Interviewer: The target is heat shock protein HspQ: MDETKTKFKIGQIIKHKLFDYTGVIFDIDPVYEGTEEWYEKMAQTKPPKDSPWCHVLVGDDDKTTYVAEKNIEEVLNPKPIKHPMVEYIFEEFDGKEYQLKFKAN

The starting nanobody, numbered sequentially along its chain, is: QVQLQESGGGLVQAGGSLRLSCAASGSTFFISLMGWYRQAPGKQRELVAAITSKGRPFYANSVKGRFTISRDNAANTVYLQMNSLKPEDTAVYYCNVVELLSERKSERYWGQGTQVTVSS

Predicted starting complex, target first:
Amino acid sequence: MDETKTKFKIGQIIKHKLFDYTGVIFDIDPVYEGTEEWYEKMAQTKPPKDSPWCHVLVGDDDKTTYVAEKNIEEVLNPKPIKHPMVEYIFEEFDGKEYQLKFKAN
Amino acid sequence: QVQLQESGGGLVQAGGSLRLSCAASGSTFFISLMGWYRQAPGKQRELVAAITSKGRPFYANSVKGRFTISRDNAANTVYLQMNSLKPEDTAVYYCNVVELLSERKSERYWGQGTQVTVSS
């Protein structure tokens, strides 16, 4: 996804504003793409559906999250993300961000 | 609670093909990642391929160009087309899905595994 309206990009390390975790973005939806039921029950902060939502590999975890762009922020001095999927999805950490290992043909 | 039903494993000669499938059922609201891991005897379980809900695939280097992962979101089913199989691909293959439970929580589910044996 390469929409010019997104504030963040795939491979960027981010921090959740409310739940105090960091992670790396591995996919971005330009608008909310989940179900209405999930949003009503599971999107605890009720952030906007008409702006980007990010799929995130959570640091020090083996799971993922789905978070609104409005609920995340840049990490100023990022460190490598410890997650078992990172080595399969991304090239080595370059000191600030990750690059995807595989390119679409 | 998500249940996974795998199929498609078996015995095949080197150079041959197999297609694995895995259907997720139960109370699944939102599946983030679907994929396949494998474990050969004496080795750690490793990712083979994964695919996002938008269809973006990821592959281990050892299978890139030979395996193709795909996903049918309406059926909550993931497929692995395995071509040009080598004896080194012999392993138990495990289906895996990640269900999003909230903005900060998800759950990972594993299939029971299916044996793939590639004879030389």
């Amino acid at each position: 996804m390469d929409e010019t309206k997104t504030k963040f990009k795939i491979g960027q390390i981010i921090k959740h504003k409310l739940f105090d975790y960091t992670g790396v973005i591995f996919d971005i939806d330009p608008v909310y793409e989940g179900t209405e039921e999930w949003y009503e029950k599971m999107a605890q902060t009720k952030p906007p559906k008409d702006s980007p939502w990010c799929h995130v590999l959570v640091g020090d975890d083996d799971k993922t999250t789905y978070v609104a762009e409005k609920n995340i922020e840049e990490v100023l001095n990022p460190k490598p993300i410890k997650h078992p999927m990172v080595e399969y999805i991304f090239e080595e950490f370059d000191g600030k961000e990750y690059q995807l290992k595989f390119k679409a043909n | 609670q998500v249940q996974l039903q795998e199929s498609g494993g078996g015995l095949v000669q080197a150079g041959g093909s197999l297609r694995l499938s895995c259907a997720a059922s139960g109370s699944t609201f939102f599946i983030s990642l679907m994929g396949w891991y494998r474990q050969a005897p004496g080795k750690q379980r490793e990712l083979v391929a994964a695919i996002t809900s938008k269809g973006r695939p990821f592959y281990a280097n050892s299978v890139k160009g030979r395996f193709t992962i795909s996903r049918d979101n309406a059926a909550n089913t993931v497929y692995l087309q395995m071509n040009s199989l080598k004896p080194e691909d012999t392993a138990v293959y495990y289906c895996n899905v990640v269900e999003l439970l909230s903005e900060r929580k998800s759950e990972r589910y594993w299939g029971q595994g299916t044996q793939v044996t590639v004879s030389s």

Designer: All structures and outcomes here are computed predictions, not measurements.

Interviewer: Would you expect G55->E + L100->P in the binder to destabilise the complex?

Designer: No, it is predicted to be stabilised, so this becomes the working design. In CDR3, proline keeps leucine's backbone hydrogen bond to target W38 and its contact with T65 and Y66, but gives up packing against W38. In CDR1, binder I31 takes over from F30 against target W38 and Y66, and reaches H55. Position 55 in CDR2 makes no lasting contact either way. Proline may steady its loop, but neither swap is isolated.

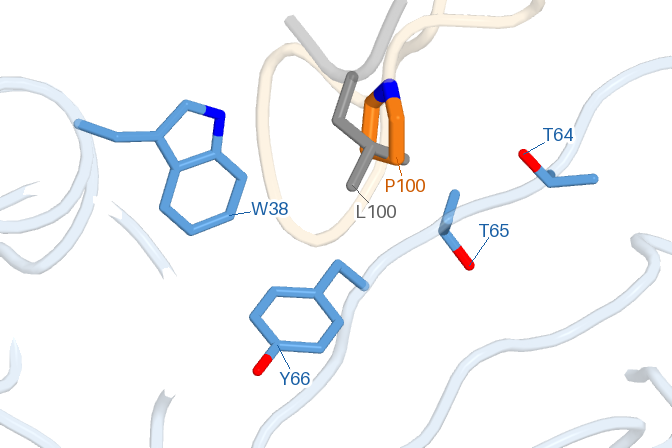
L100->P, with the old side chain gray, the new one orange, and target W38, T64, T65 and Y66 blue. Throughout, dashed lines are the polar contacts of just the one model drawn; the discussion ignores those that don't recur across predictions.

Interviewer: Would moving to the T28->I + S102->F variant improve our hit?

Designer: No, it is a predicted setback. In CDR3, phenylalanine adds target F19 and Q44 to serine's contact with M42, while CDR1 position 28 loses a faint touch on target W38. Binder I31 loses its three aromatic partners as F29 and F30 move against target W38, possibly a poor trade.

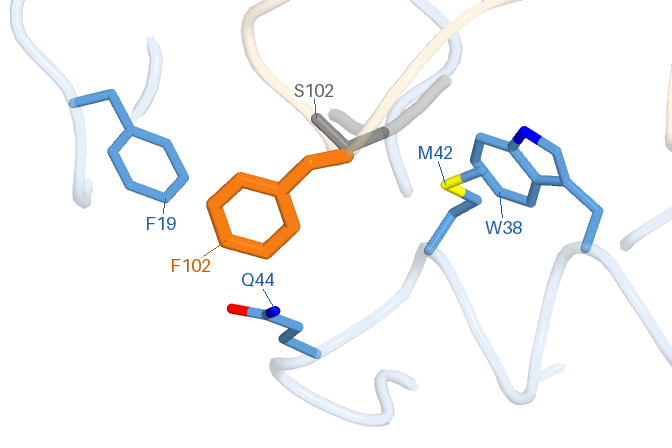
S102->F beside target F19, W38, M42 and Q44.

Interviewer: Is T52->M + E103->S something I'd regret ordering?

Designer: Probably; predicted binding gets far worse. E103 in CDR3 hydrogen-bonds to target H16, N71 and the A68 backbone, and through its own backbone to Y21. The shorter serine holds none of these. In CDR2, methionine lacks the hydroxyl that suits T52 to bonding with target D27. The pose also shifts, and either swap could be responsible.

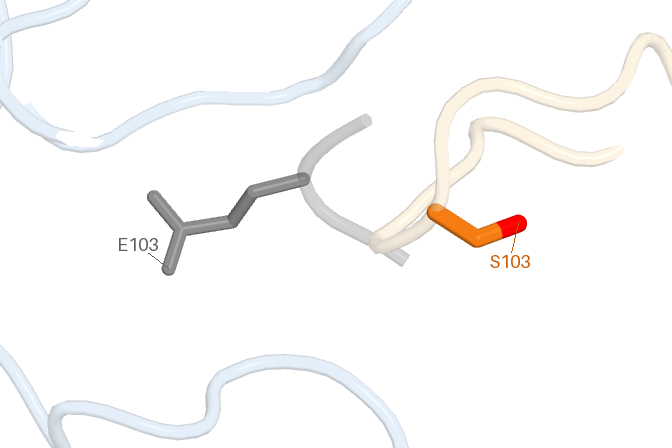
E103->S, with the old binder laid onto the new pose and no target residue near enough to draw.

Interviewer: Is the binder worse than the working design after K54->I + E103->I?

Designer: Yes, far worse in the prediction, again with a shifted pose. CDR2 loses the salt bridge from K54 to target D29, and I103 trades glutamate's hydrogen bonds for contact with target F19. Both swaps offer hydrocarbon to polar partners, which plausibly explains the loss.

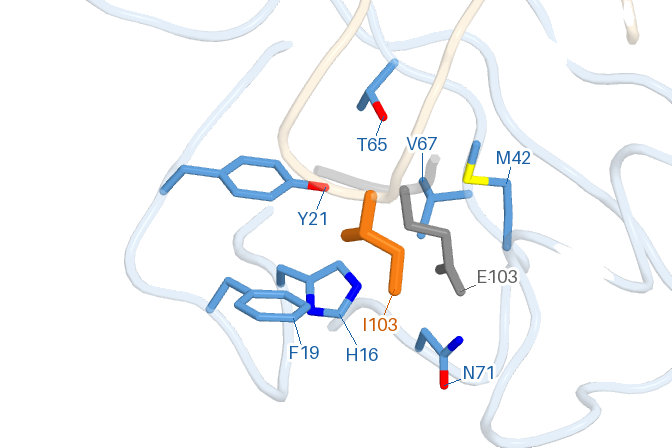
E103->I among target H16, F19, Y21 and N71.

Interviewer: I'm curious whether E103->N + R108->N leaves the target bound more firmly.

Designer: No, much less firmly, as modelled. Asparagine is polar but shorter than glutamate and neutral, and at 103 it only grazes target F19 and Q44. Further along CDR3, replacing R108 removes a salt bridge and a hydrogen bond to target D62.

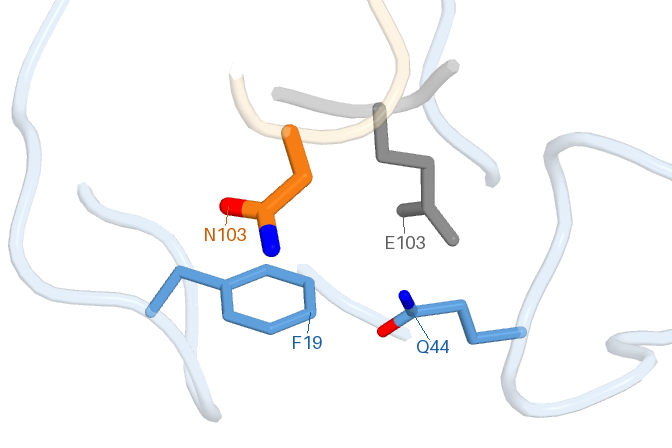
E103->N near target F19 and Q44, with the old binder laid onto the new pose.

Interviewer: Would you expect Y59->L + E103->Y to destabilise the complex?

Designer: Yes, the prediction is a large destabilisation. Y103 lies against target F19 and Y21 without glutamate's hydrogen bonds, and binder R104 loses target F19. Aromatic contact seems a poor substitute. Position 59 in CDR2 only skims the target before and after.

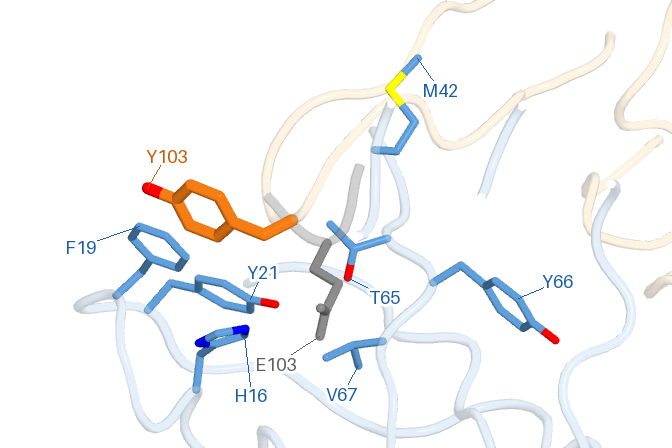
E103->Y with target H16, F19, Y21 and M42.

Interviewer: Would trading the working design for I31->N + S102->F improve our hit?

Designer: No, it is a large predicted setback. The binder cannot be placed reliably, so there are no new contacts to interpret. Polar asparagine may suit target W38, H55 and Y66 less well than isoleucine does, but phenylalanine at 102 could also contribute.

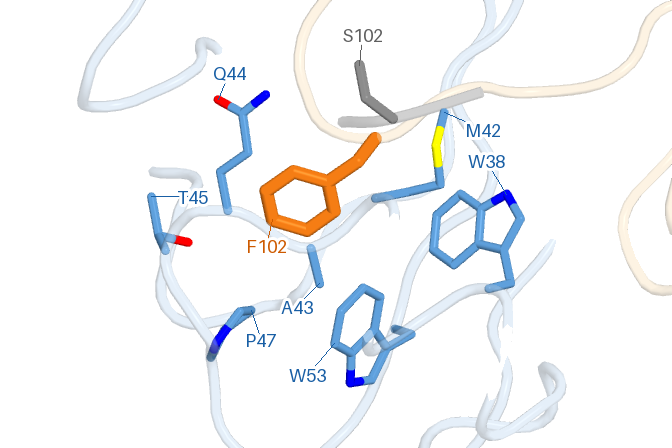
S102->F with target W38, M42, Q44 and W53.

Interviewer: Would I regret ordering F30->L + S106->R?

Designer: Probably; computed binding is far worse, and the pose is uncertain. In the working design, F30 only brushes target E33, whereas S106 in CDR3 sits against target K63 and bonds to the T64 backbone. A long, positive arginine might fit badly beside that lysine.

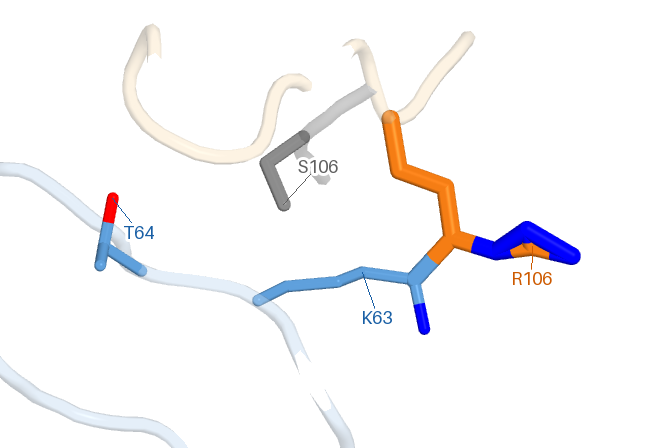
S106->R beside target K63 and T64.

Interviewer: Is it a worse binder after Y59->V + E103->L?

Designer: Yes, it is predicted to bind far worse. Leucine keeps the backbone bond to target Y21 and meets A43, T45 and W53, but its side chain cannot hydrogen-bond to H16 or N71. Binder position 59 loses only a slight touch on target Y88.

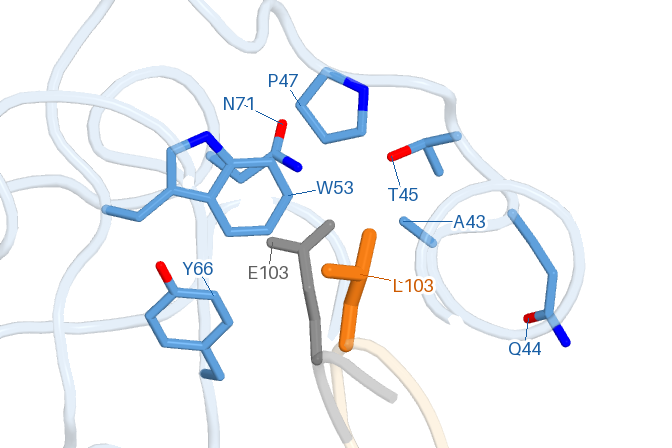
E103->L among target A43, T45, W53 and N71.

Interviewer: Does F30->L + E103->W leave the target bound more firmly?

Designer: No, less firmly in the model. Tryptophan rests against target F19 and Q44 and forfeits glutamate's bonds. Binder R104 loses target F19, and binder R108 its salt bridge to target D62. Position 30 still just grazes target E33.

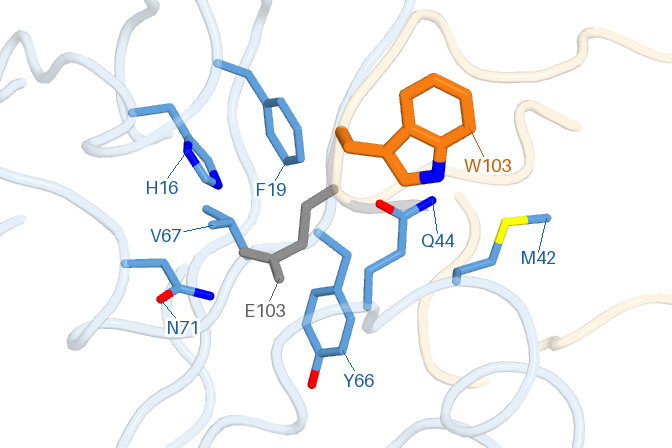
E103->W with target H16, F19, Q44 and N71.

Interviewer: Would you expect F30->G + V98->I to destabilise the complex?

Designer: No, it is predicted to be stabilised, and both swaps enter the working design. Glycine removes a CDR1 ring that was hardly engaging the target. In CDR3, isoleucine meets target T64 just as valine does, with one more carbon. A snugger fit or a freer CDR1 is possible, but the contacts don't explain the gain.

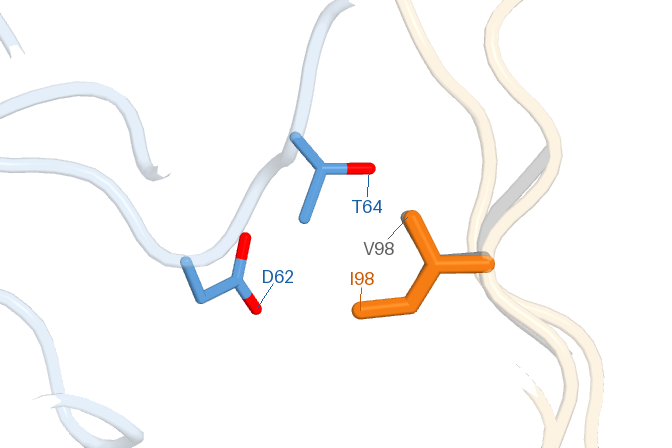
V98->I beside target D62 and T64.

Interviewer: Would switching to P100->Y + E103->D improve our hit?

Designer: No, the prediction is a setback. Tyrosine spreads over target W38, H55 and T64 through Y66, bonding to H55, while binder I31 loses its hold on that aromatic patch. Aspartate keeps the charge and the bonds to target H16 and Y21, but loses those to T45, A68 and N71, perhaps because it is one carbon shorter.

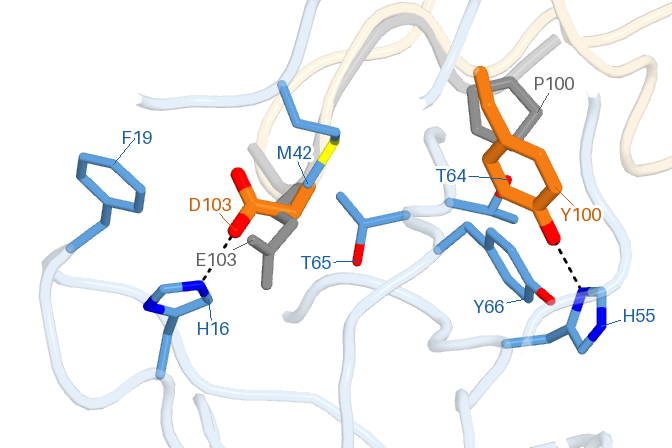
P100->Y + E103->D with target H16, M42, H55 and Y66.

Interviewer: Is K54->R + S102->W an order I'd regret?

Designer: Probably; expected binding gets far worse. Arginine forms salt bridges with both target D27 and D29, which looks favorable. Tryptophan replaces a lightly touching serine and presses against target F19, M42, A43 and Q44, while binder E103 loses its bond to target A68. Bulk at 102 may be disturbing its neighbor.

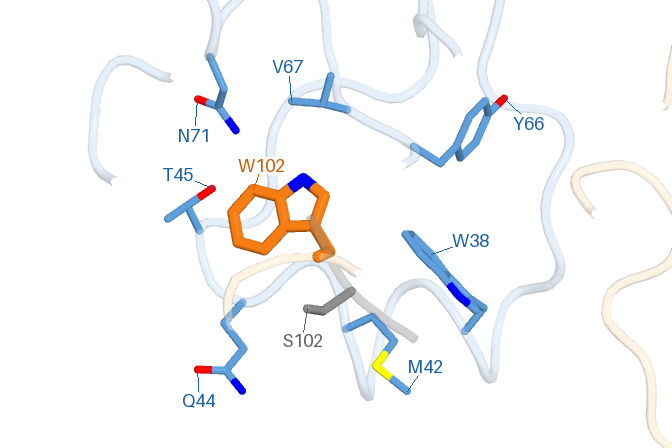
S102->W among target W38, M42, Q44 and N71.

Interviewer: Is the binder worse after P57->F + S102->V?

Designer: Yes, far worse by prediction, with no dependable pose to explain why. P57 has no stable target contact in the working design but may shape CDR2. Branched valine may also be awkward where serine skims target W38, M42, T65 and Y66.

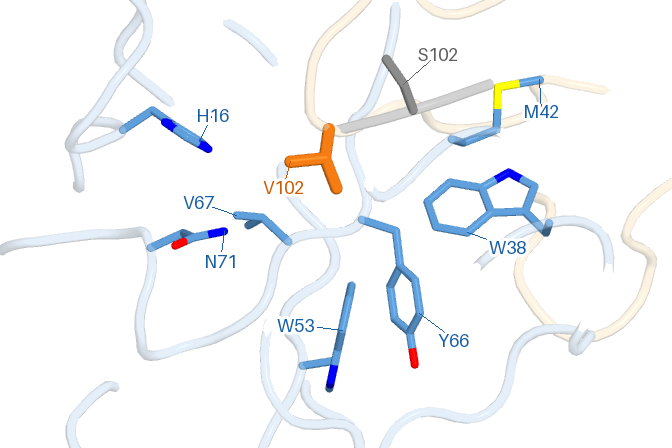
S102->V with target W38, M42, Y66 and V67.

Interviewer: I wonder whether K54->R + K105->D holds the target more firmly than the working design does.

Designer: Yes, more firmly as modelled, and both swaps are carried forward. Arginine keeps the salt bridge to target D29 and adds a hydrogen bond to the I28 backbone. In CDR3, aspartate turns a glancing encounter between like charges into a salt bridge with target K63. Either could supply the gain. The result also suggests that tryptophan was the problem in K54->R + S102->W.

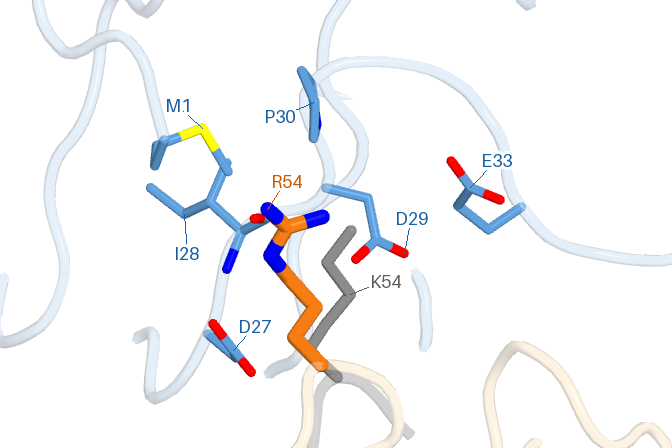
K54->R beside target D27, I28, D29 and E33.

Interviewer: Would you expect T28->V + P100->I to destabilise the complex?

Designer: Yes, it is predicted to be greatly destabilised. Isoleucine keeps the backbone bond to target W38 and adds contact with T64 and T65. However, position 28 loses its light touches on target G34, T35 and W38, and binder R54 loses its bond to target I28. Proline's rigidity may matter, since the contacts alone hardly explain so large a drop.

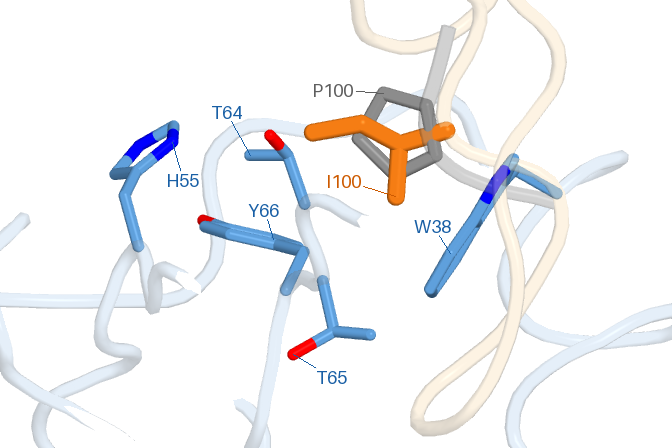
P100->I with target W38, T64, T65 and Y66.

Interviewer: Would adopting E103->L + D105->E improve our hit?

Designer: No, it is a computed setback. Glutamate at 105 preserves the salt bridge to target K63. Leucine at 103 touches target F19 and A43 but loses the bonds to H16, A68 and N71, making it the likelier cause.

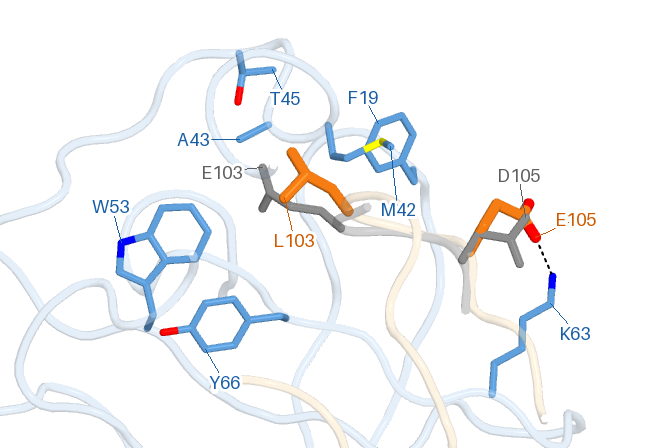
E103->L + D105->E with target F19, A43 and K63.

Interviewer: Which design comes out best overall?

Designer: The one carrying F30->G + K54->R + G55->E + V98->I + L100->P + K105->D. It is predicted to bind far better than the start, with a confidently modelled interface.

Its sequence is: QVQLQESGGGLVQAGGSLRLSCAASGSTFGISLMGWYRQAPGKQRELVAAITSRERPFYANSVKGRFTISRDNAANTVYLQMNSLKPEDTAVYYCNVIEPLSERDSERYWGQGTQVTVSS

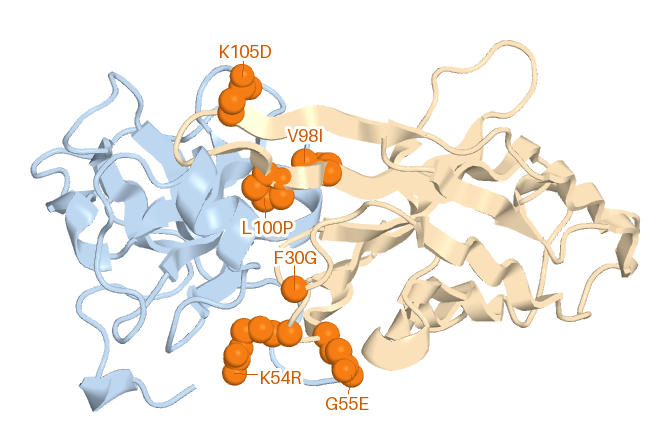
The whole final complex, with the target pale blue, the binder pale orange, and side chains that differ from the start as orange spheres.

Interviewer: What does this target want from a binder?

Designer: The predictions most consistently favor glutamate at binder 103, apparently for its reach and its hydrogen bonds to target H16, N71 and the A68 backbone. Elsewhere in CDR3, they favor proline at 100 against target Y66, a small serine at 102, and an acid at 105 facing target K63. Binder I98 and S106 both engage target T64, and binder R104 rests on target F19.

In CDR2, they favor a hydroxyl at 52 and positive side chains at 54 and 56, facing the target's acidic D27 and D29. Hydrophobic contacts complete the interface: binder I31 meets target W38 and Y66, while binder L33, L47 and F58 cover target F26, M85, Y88 and I89.

They disfavor replacing binder E103, even with aspartate, enlarging S102, or exchanging P100 for a bulkier residue. Because the swaps come in pairs, these preferences are inferences, but added bulk repeatedly fails to make up for lost polar bonds.